An arginine on one strand of the target, a NUDIX hydrolase from Streptomycetaceae, offers a positive charge and several hydrogen-bond donors. Around it lie a tryptophan, aliphatic side chains and a loop containing proline. The binder is a nanobody, numbered sequentially along its chain rather than by an antibody scheme. All structures and binding effects here are computed estimates that await experimental confirmation.

Target: MRTAPPCGTCKRPSSRHGGNDVAAETELVRAAGCVLWRRRPKDGAVEVALIHRPRYDDWSHPKGKLMAGESEADAAVREVLEETGMRCELGARLPTTRYTAEDRPKVVTYWEARATSGAFVPNDEVDRMVWLDPSTARRHLSNPWDRPLLDAAAAAWDGEAPTTAGAGSPAAG

Starting nanobody: QVQLQESGGGLVQAGGSLRLSCAASGSISSDSEMTWYRQAPGKQREWVATMNTDGDIKYASSVEGRFTLSRDNAKNTVYLQMNSLKPEDTAVYYCNLFRDLRSYWGQGTQVTVSS

Predicted starting complex, target first:
Amino acid sequence: MRTAPPCGTCKRPSSRHGGNDVAAETELVRAAGCVLWRRRPKDGAVEVALIHRPRYDDWSHPKGKLMAGESEADAAVREVLEETGMRCELGARLPTTRYTAEDRPKVVTYWEARATSGAFVPNDEVDRMVWLDPSTARRHLSNPWDRPLLDAAAAAWDGEAPTTAGAGSPAAG
Amino acid sequence: QVQLQESGGGLVQAGGSLRLSCAASGSISSDSEMTWYRQAPGKQREWVATMNTDGDIKYASSVEGRFTLSRDNAKNTVYLQMNSLKPEDTAVYYCNLFRDLRSYWGQGTQVTVSS
């Protein structure tokens, strides 16, 4: 029997309702990241990097929050370097992902990015990185909203735009 | 199919040492990553140390300099030598083997460090 140990968080919804129902604007969390790819030297096949986060036991694209005064593009490059050890060149902008995390609205700006150099070193946040062909990467991604990003990146490599229905892409504004 | 069994946990005074073992039922091949994780009650799983497929070893910052990961291929066993133990090291320690996109987990071994 091959089982993961219990992955430890069973969150109960809070039953407490605040006494103030006026909607307050919650500060938006801004993040950036990449669908990071390479061409394998042996045969030129495209591979996509996925990272593993031990805290959540999940596989995803590299991404992280913007620093004060930082552009999304600069944050995307920095987060790729920090999380994967890879330097990269940004290519096409991908659809923006919007969702709520920890009771705050979050927007993540994505690019497809070609890895140019570097080497992965495990760290406290990211303990594993794998290079996978796009179809395997798509199946291995833990979160459904990450899969359309890969589809959009792959269409740029193949010269065909993917269908993005249901991707959680934000409406403009 | 690989099965993993951790052993060597127990109760130890702060400043003491323990050696954890992770024995595999099948061959540990060169394309396997071996990782130790730990989880204290009510907390998230925490990465401790990894030996990658190239044999390079990395440690979490909280244990670096105190813990040593090693491997005995003849016995299909990975060891975690834990020195200078602190109460904060109290947790269930899990061994993980990653190969071909599959994780294989042991059942865990309890380490309790008393102050």
């Amino acid at each position: 029997m091959r089982t993961a140990p219990p992955c430890g968080t069973c969150k109960r919804p809070s039953s407490r309702h605040g006494g103030n129902d006026v909607a307050a604007e919650t500060e938006l969390v801004r993040a950036a990241g990449c669908v990071l790819w390479r061409r394998r030297p042996k045969d030129g096949a495209v591979e996509v990097a996925l990272i593993h986060r031990p805290r959540y036991d999940d596989w995803s694209h590299p991404k992280g929050k913007l620093m004060a005064g930082e552009s999304e593009a600069d944050a995307a490059v920095r987060e790729v370097l920090e999380e994967t050890g890879m330097r990269c060149e940004l290519g096409a902008r991908l659809p923006t992902t919007r969702y709520t995390a920890e009771d705050r609205p979050k927007v993540v700006t994505y690019w497809e990015a070609r890895a140019t150099s570097g080497a992965f070193v495990p760290n406290d946040e990211v303990d594993r990185m794998v290079w996978l062909d796009p179809s395997t990467a798509r199946r291995h991604l833990s979160n459904p909203w990450d899969r359309p990003l890969l589809d959009a990146a792959a269409a740029a490599w193949d010269g065909e735009a993917p269908t993005t229905a249901g991707a959680g892409s934000p409406a403009a504004g | 199919q690989v099965q993993l069994q951790e052993s060597g946990g127990g109760l130890v005074q702060a400043g003491g040492s323990l050696r954890l073992s992770c024995a595999a039922s099948g061959s540990i091949s060169s394309d396997s990553e071996m990782t130790w994780y730990r989880q204290a009650p009510g907390k998230q799983r925490e990465w401790v140390a990894t030996m990658n497929t190239d044999g390079d070893i990395k440690y979490a910052s909280s244990v670096e300099g105190r813990f040593t990961l090693s491997r005995d291929n003849a016995k299909n066993t990975v060891y975690l030598q834990m020195n200078s133990l602190k109460p904060e090291d109290t947790a269930v320690y899990y061994c993980n083997l990653f190969r071909d996109l599959r994780s294989y987990w042991g059942q865990g071994t309890q380490v309790t460090v008393s102050s």

The binder's E33 and N96 meet that arginine, R128, while its framework residues Y37 and W47 lie against the target's D127. Each candidate is compared with the parent, the best design so far. All mutations are in the binder.

## Positions 58 and 98

Is K58Q/F98T predicted to strengthen or weaken binding? To weaken it greatly. In the parent, K58 in CDR2 rests on the target's V121 and P122, and F98 in CDR3 on its W59, R128 and V130. The candidate has no reliable pose, perhaps because threonine cannot cover what the ring does, though glutamine may contribute.

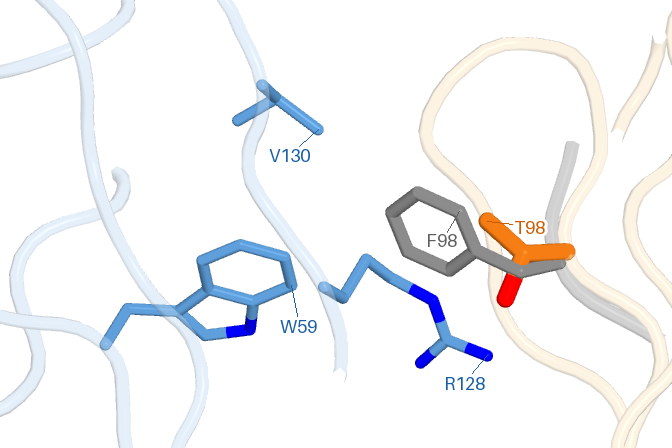
F98T overlaid on the parent's pose by the target's W59, R128 and V130, with the old side chain gray, the new orange and target residues blue. Only one of the repeated predictions is pictured each time, with dashes for its possible hydrogen bonds; the text goes by what most predictions agree on, which may be fewer bonds.

## Positions 33 and 101

Would E33Y/L101Y bind better or worse than the parent? Much worse, by prediction. E33 in CDR1 forms a salt bridge with R128, and L101 in CDR3 nestles against the target's V130, L132 and H140. Tyrosines remove the charge and add bulk, and either could explain the uncertain placement.

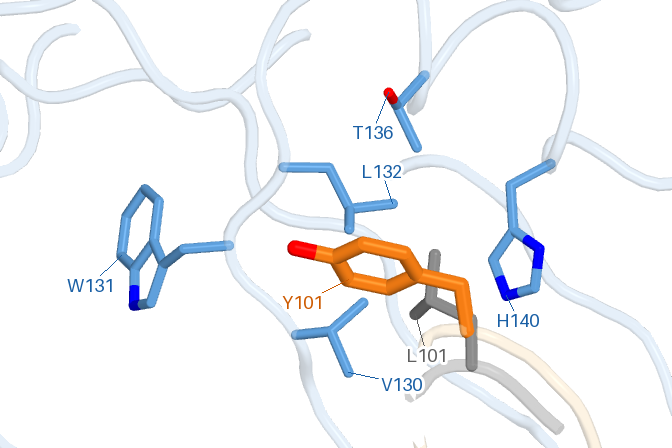
L101Y by the target's V130, L132 and H140.

## Positions 57 and 102

What does I57G/R102T do to binding strength? Predicted strength falls sharply. Neither I57 in CDR2 nor R102 in CDR3 steadily touches the target, so contacts do not explain why the candidate fails to settle.

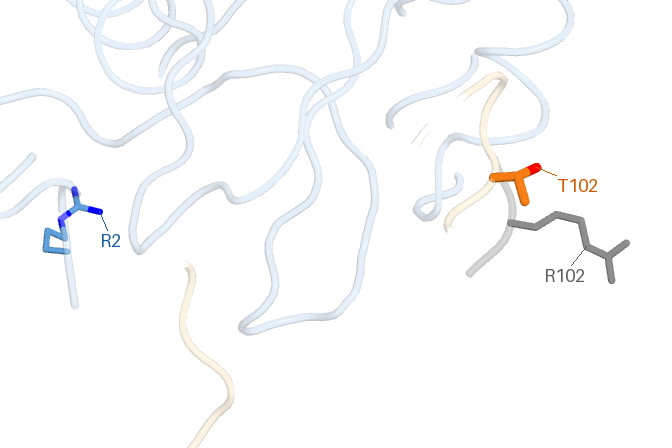
R102T near the target's R2.

## Positions 33 and 98

Does E33W/F98W at least match the parent? No, it is predicted to fall far short, without a dependable pose. Tryptophan cannot replace E33's charge pairing with R128, and at 98 it may be too large for the surface beside the target's W59.

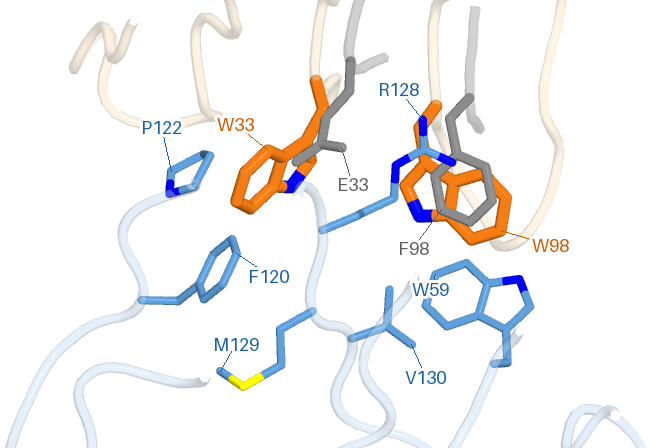
E33W/F98W by the target's W59, R128 and V130.

## Positions 58 and 98 again

Is K58R/F98I a gain or a loss? The prediction is a large loss, with the pose unresolved. Arginine keeps the charge at 58 and isoleucine keeps 98 hydrophobic, so F98's flat face against R128 may be what is missed, although neither change is tested alone.

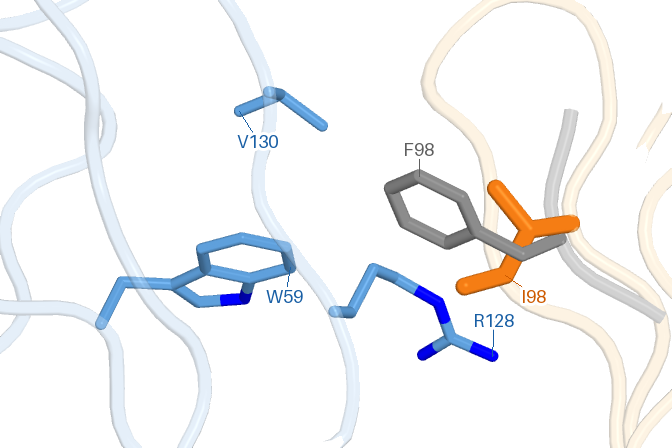
F98I overlaid on the parent's pose by the target's W59, R128 and V130.

## Positions 101 and 104

Is L101G/Y104F expected to enhance or reduce affinity? To reduce it heavily. Y104 in CDR3 has no lasting target contact, whereas glycine removes the side chain covering the target's V130, L132 and H140. That seems the likelier reason no clear pose emerges.

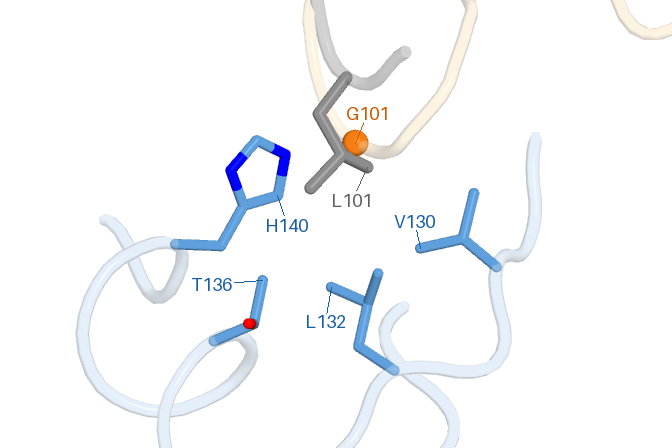
L101G by the target's V130, L132 and H140.

## Positions 103 and 104

Is S103K/Y104S predicted to strengthen or weaken binding? To weaken it greatly. S103 in CDR3 only grazes R128, and lysine there might repel the arginine, while losing Y104 might unsettle the loop. With no trustworthy pose, both remain guesses.

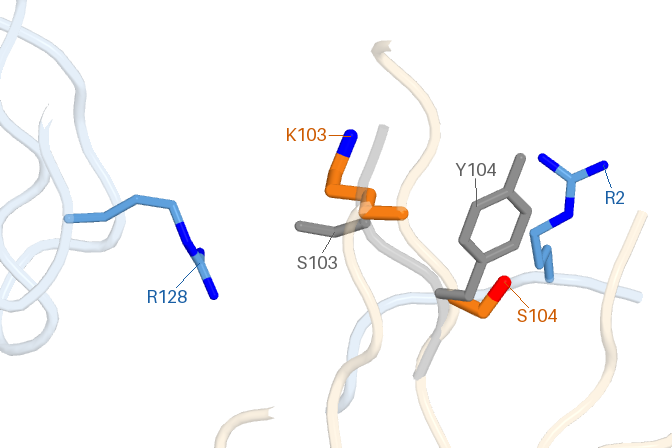
S103K/Y104S overlaid on the parent's pose near the target's R2 and R128.

## Positions 53 and 58

Would T53S/K58H bind better or worse than the parent? Better, by prediction, and it becomes the new parent. Position 53 in CDR2 makes no steady contact before or after. H58 keeps the contact with the target's P122 but gives up V121, and the pose shifts. A ring may suit proline better than a flexible lysine does, though serine could share the credit.

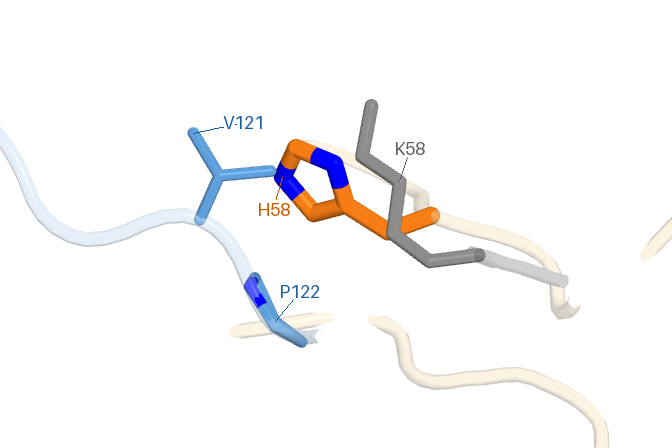
K58H by the target's V121 and P122.

## Positions 35 and 98

What does T35G/F98L do to binding strength? Predicted strength drops steeply. In the new parent, T35 in CDR1 hydrogen-bonds to R128, and F98 lies on the target's W59 and R128. Removing both hydroxyl and ring probably takes too much from the arginine, and the placement becomes uncertain.

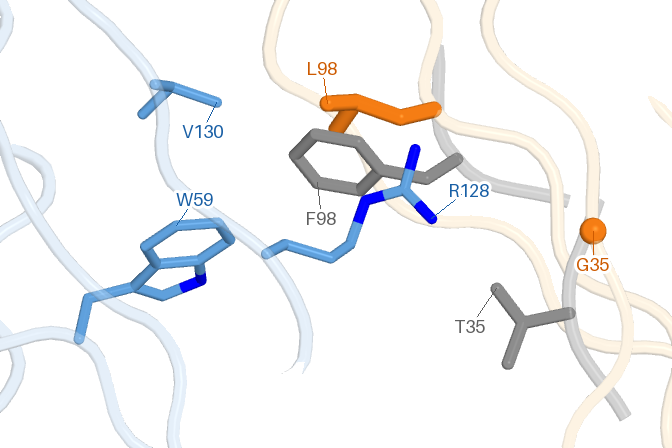
T35G/F98L by the target's W59, R128 and V130.

## Positions 96 and 98

Does N96Y/F98Y at least match the parent? No, it is predicted to fall far below. N96 in CDR3 hydrogen-bonds to R128, close to F98. Enlarging both side chains may crowd the arginine, and no convincing pose remains.

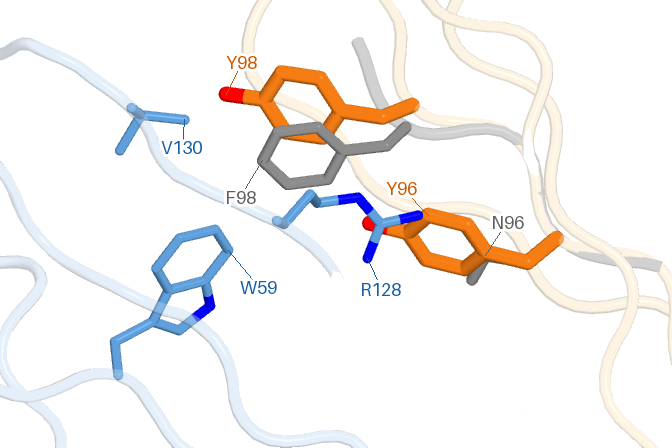
N96Y/F98Y overlaid on the parent's pose by the target's W59, R128 and V130.

## Positions 54 and 58

Is D54A/H58F a gain or a loss? The prediction is a gain, and this candidate becomes the parent. H58 touches the target's P122, while F58 reaches V121 as well, plausibly because a nonpolar ring suits valine and proline. Position 54 in CDR2 has no steady contact either way, but removing its charge could also matter.

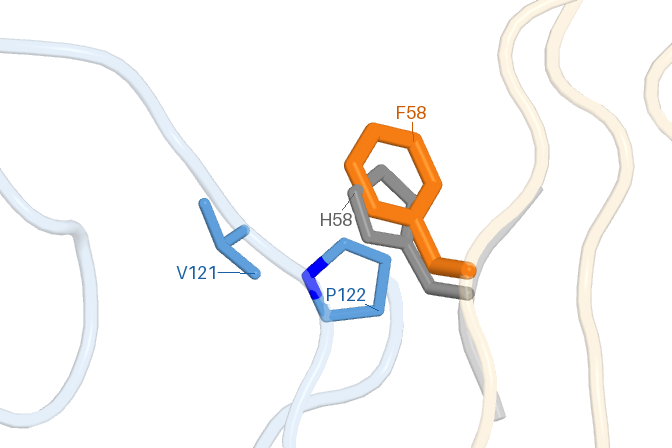
H58F by the target's V121 and P122.

## Positions 96 and 103

Is N96Y/S103D expected to enhance or reduce affinity? To reduce it heavily. Aspartate might attract R128, which S103 merely brushes, but tyrosine displaces the amide with which N96 bonds to it. The pose is again unreliable, and N96Y is a suspect in both candidates carrying it.

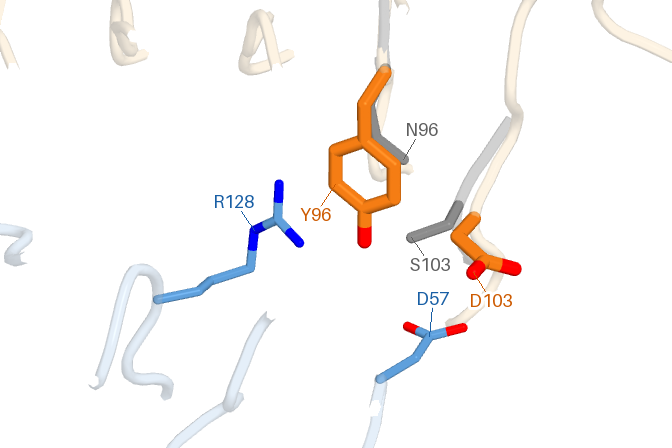
N96Y/S103D overlaid on the parent's pose near the target's D57 and R128.

## Positions 98 and 101

Is F98M/L101I predicted to strengthen or weaken binding? To weaken it greatly, leaving no settled pose. In this parent, both F98 and L101 lie on the target's V130. The replacements stay hydrophobic, but one loses a ring and the other branches closer to the backbone, suggesting that shape matters here.

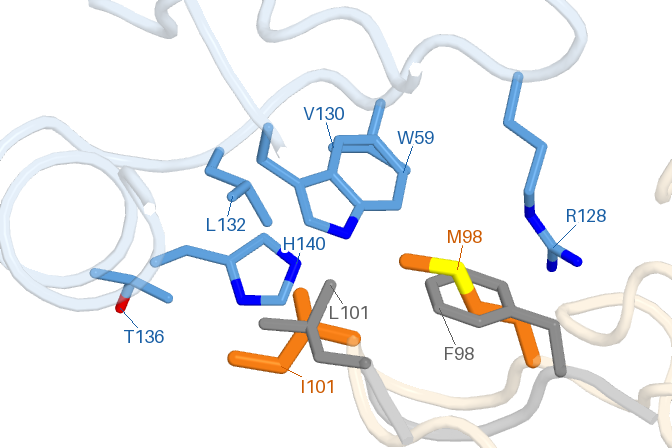
F98M/L101I by the target's W59, R128, V130, L132 and H140.

## Positions 33 and 101 again

Would E33Y/L101I bind better or worse than the parent? Much worse, by prediction. Isoleucine is a milder replacement for L101 than tyrosine, yet the pose is still doubtful. Losing E33's salt bridge to R128 is a plausible cause, though isoleucine is not cleared.

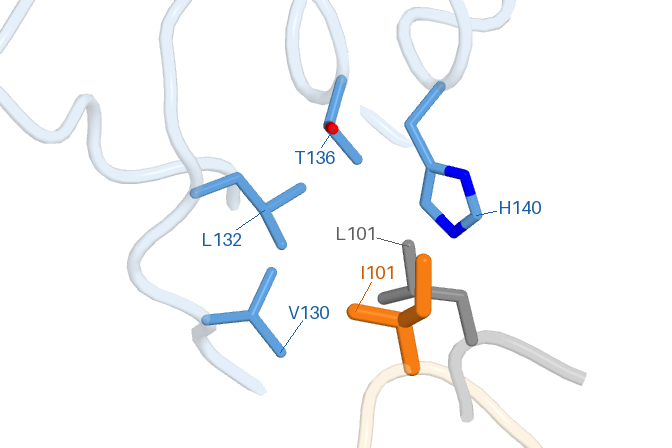
L101I by the target's V130, L132 and H140.

## Positions 58 and 99

What does F58Y/R99P do to binding strength? Predicted strength falls sharply, and the pose is undetermined. Tyrosine adds a hydroxyl to the ring resting on the target's V121 and P122. R99 has no steady contact, but proline could distort CDR3 right beside F98, so tyrosine itself may be tolerable.

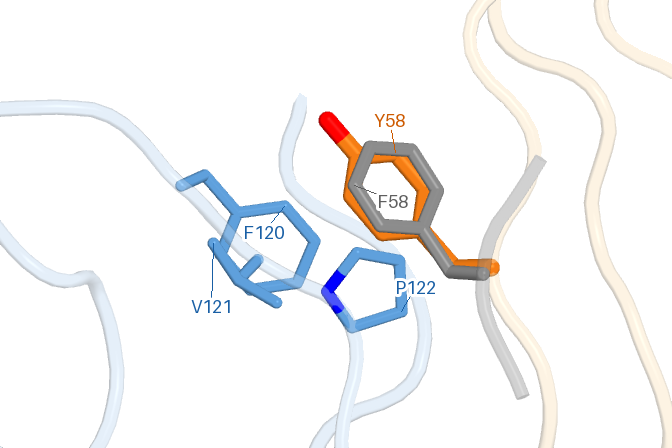
F58Y by the target's F120, V121 and P122.

## Positions 96 and 98 again

Does N96D/F98Y at least match the parent? No, it is predicted to fall far short. Aspartate could in principle turn N96's hydrogen bond with R128 into a salt bridge, yet no credible pose results. The new charge, or the hydroxyl near the target's W59 and V130, may be costly to bury.

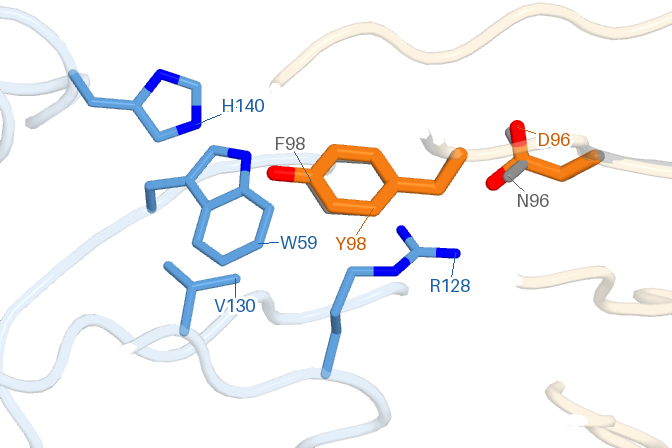
N96D/F98Y overlaid on the parent's pose by the target's W59, R128 and V130.

## Positions 33 and 100

Is E33T/D100R a gain or a loss? The prediction is a large loss. Threonine gives up E33's salt bridge to R128, and D100 in CDR3, which has no steady contact, reverses its charge. A more positive binder may suit the arginine poorly, though the uncertain pose cannot confirm this.

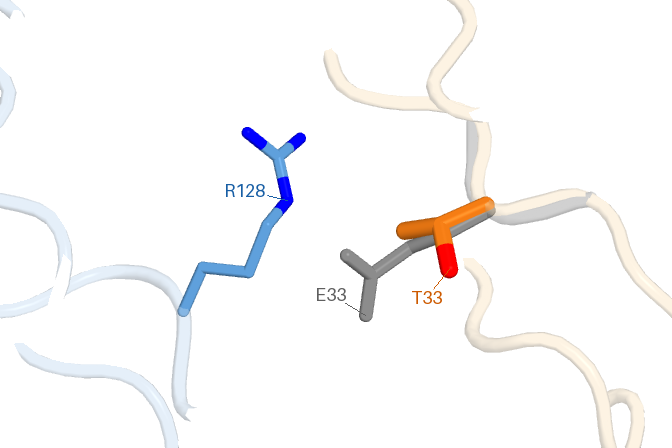
E33T overlaid on the parent's pose by the target's R128.

## What this target wants

The best design carries T53S/D54A/K58F. It is predicted to bind far better than the start, with a confidently modelled interface.

Final nanobody: QVQLQESGGGLVQAGGSLRLSCAASGSISSDSEMTWYRQAPGKQREWVATMNSAGDIFYASSVEGRFTLSRDNAKNTVYLQMNSLKPEDTAVYYCNLFRDLRSYWGQGTQVTVSS

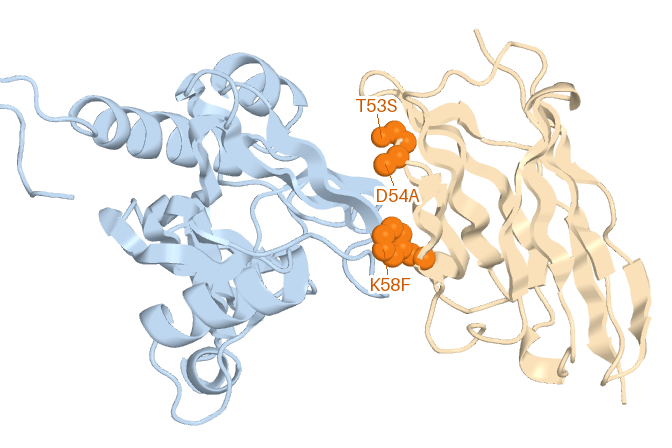
The final complex, with the target pale blue, the binder pale orange and side chains that differ from the start as orange spheres.

The predictions favor surrounding the target's R128 with a negative charge at binder position 33, small neutral hydrogen-bonding side chains at 35 and 96, and phenylalanine at 98, which also covers the target's W59 and V130. They favor leucine at 101 against the target's V130, L132 and H140, and a ring at 58, with phenylalanine in the best design, against its V121 and P122.

The framework contacts are never mutated, so their importance is untested. Binder Y37 hydrogen-bonds to the target's D127 and touches P54, binder W47 covers P122, N123 and D127, and binder Q44 lies on R55.

The predictions argue against removing the charge at 33, reshaping 96, 98 or 101, or assuming that CDR3 residues without contacts are free to change. Because mutations always come in pairs, these preferences are inferences rather than isolated effects.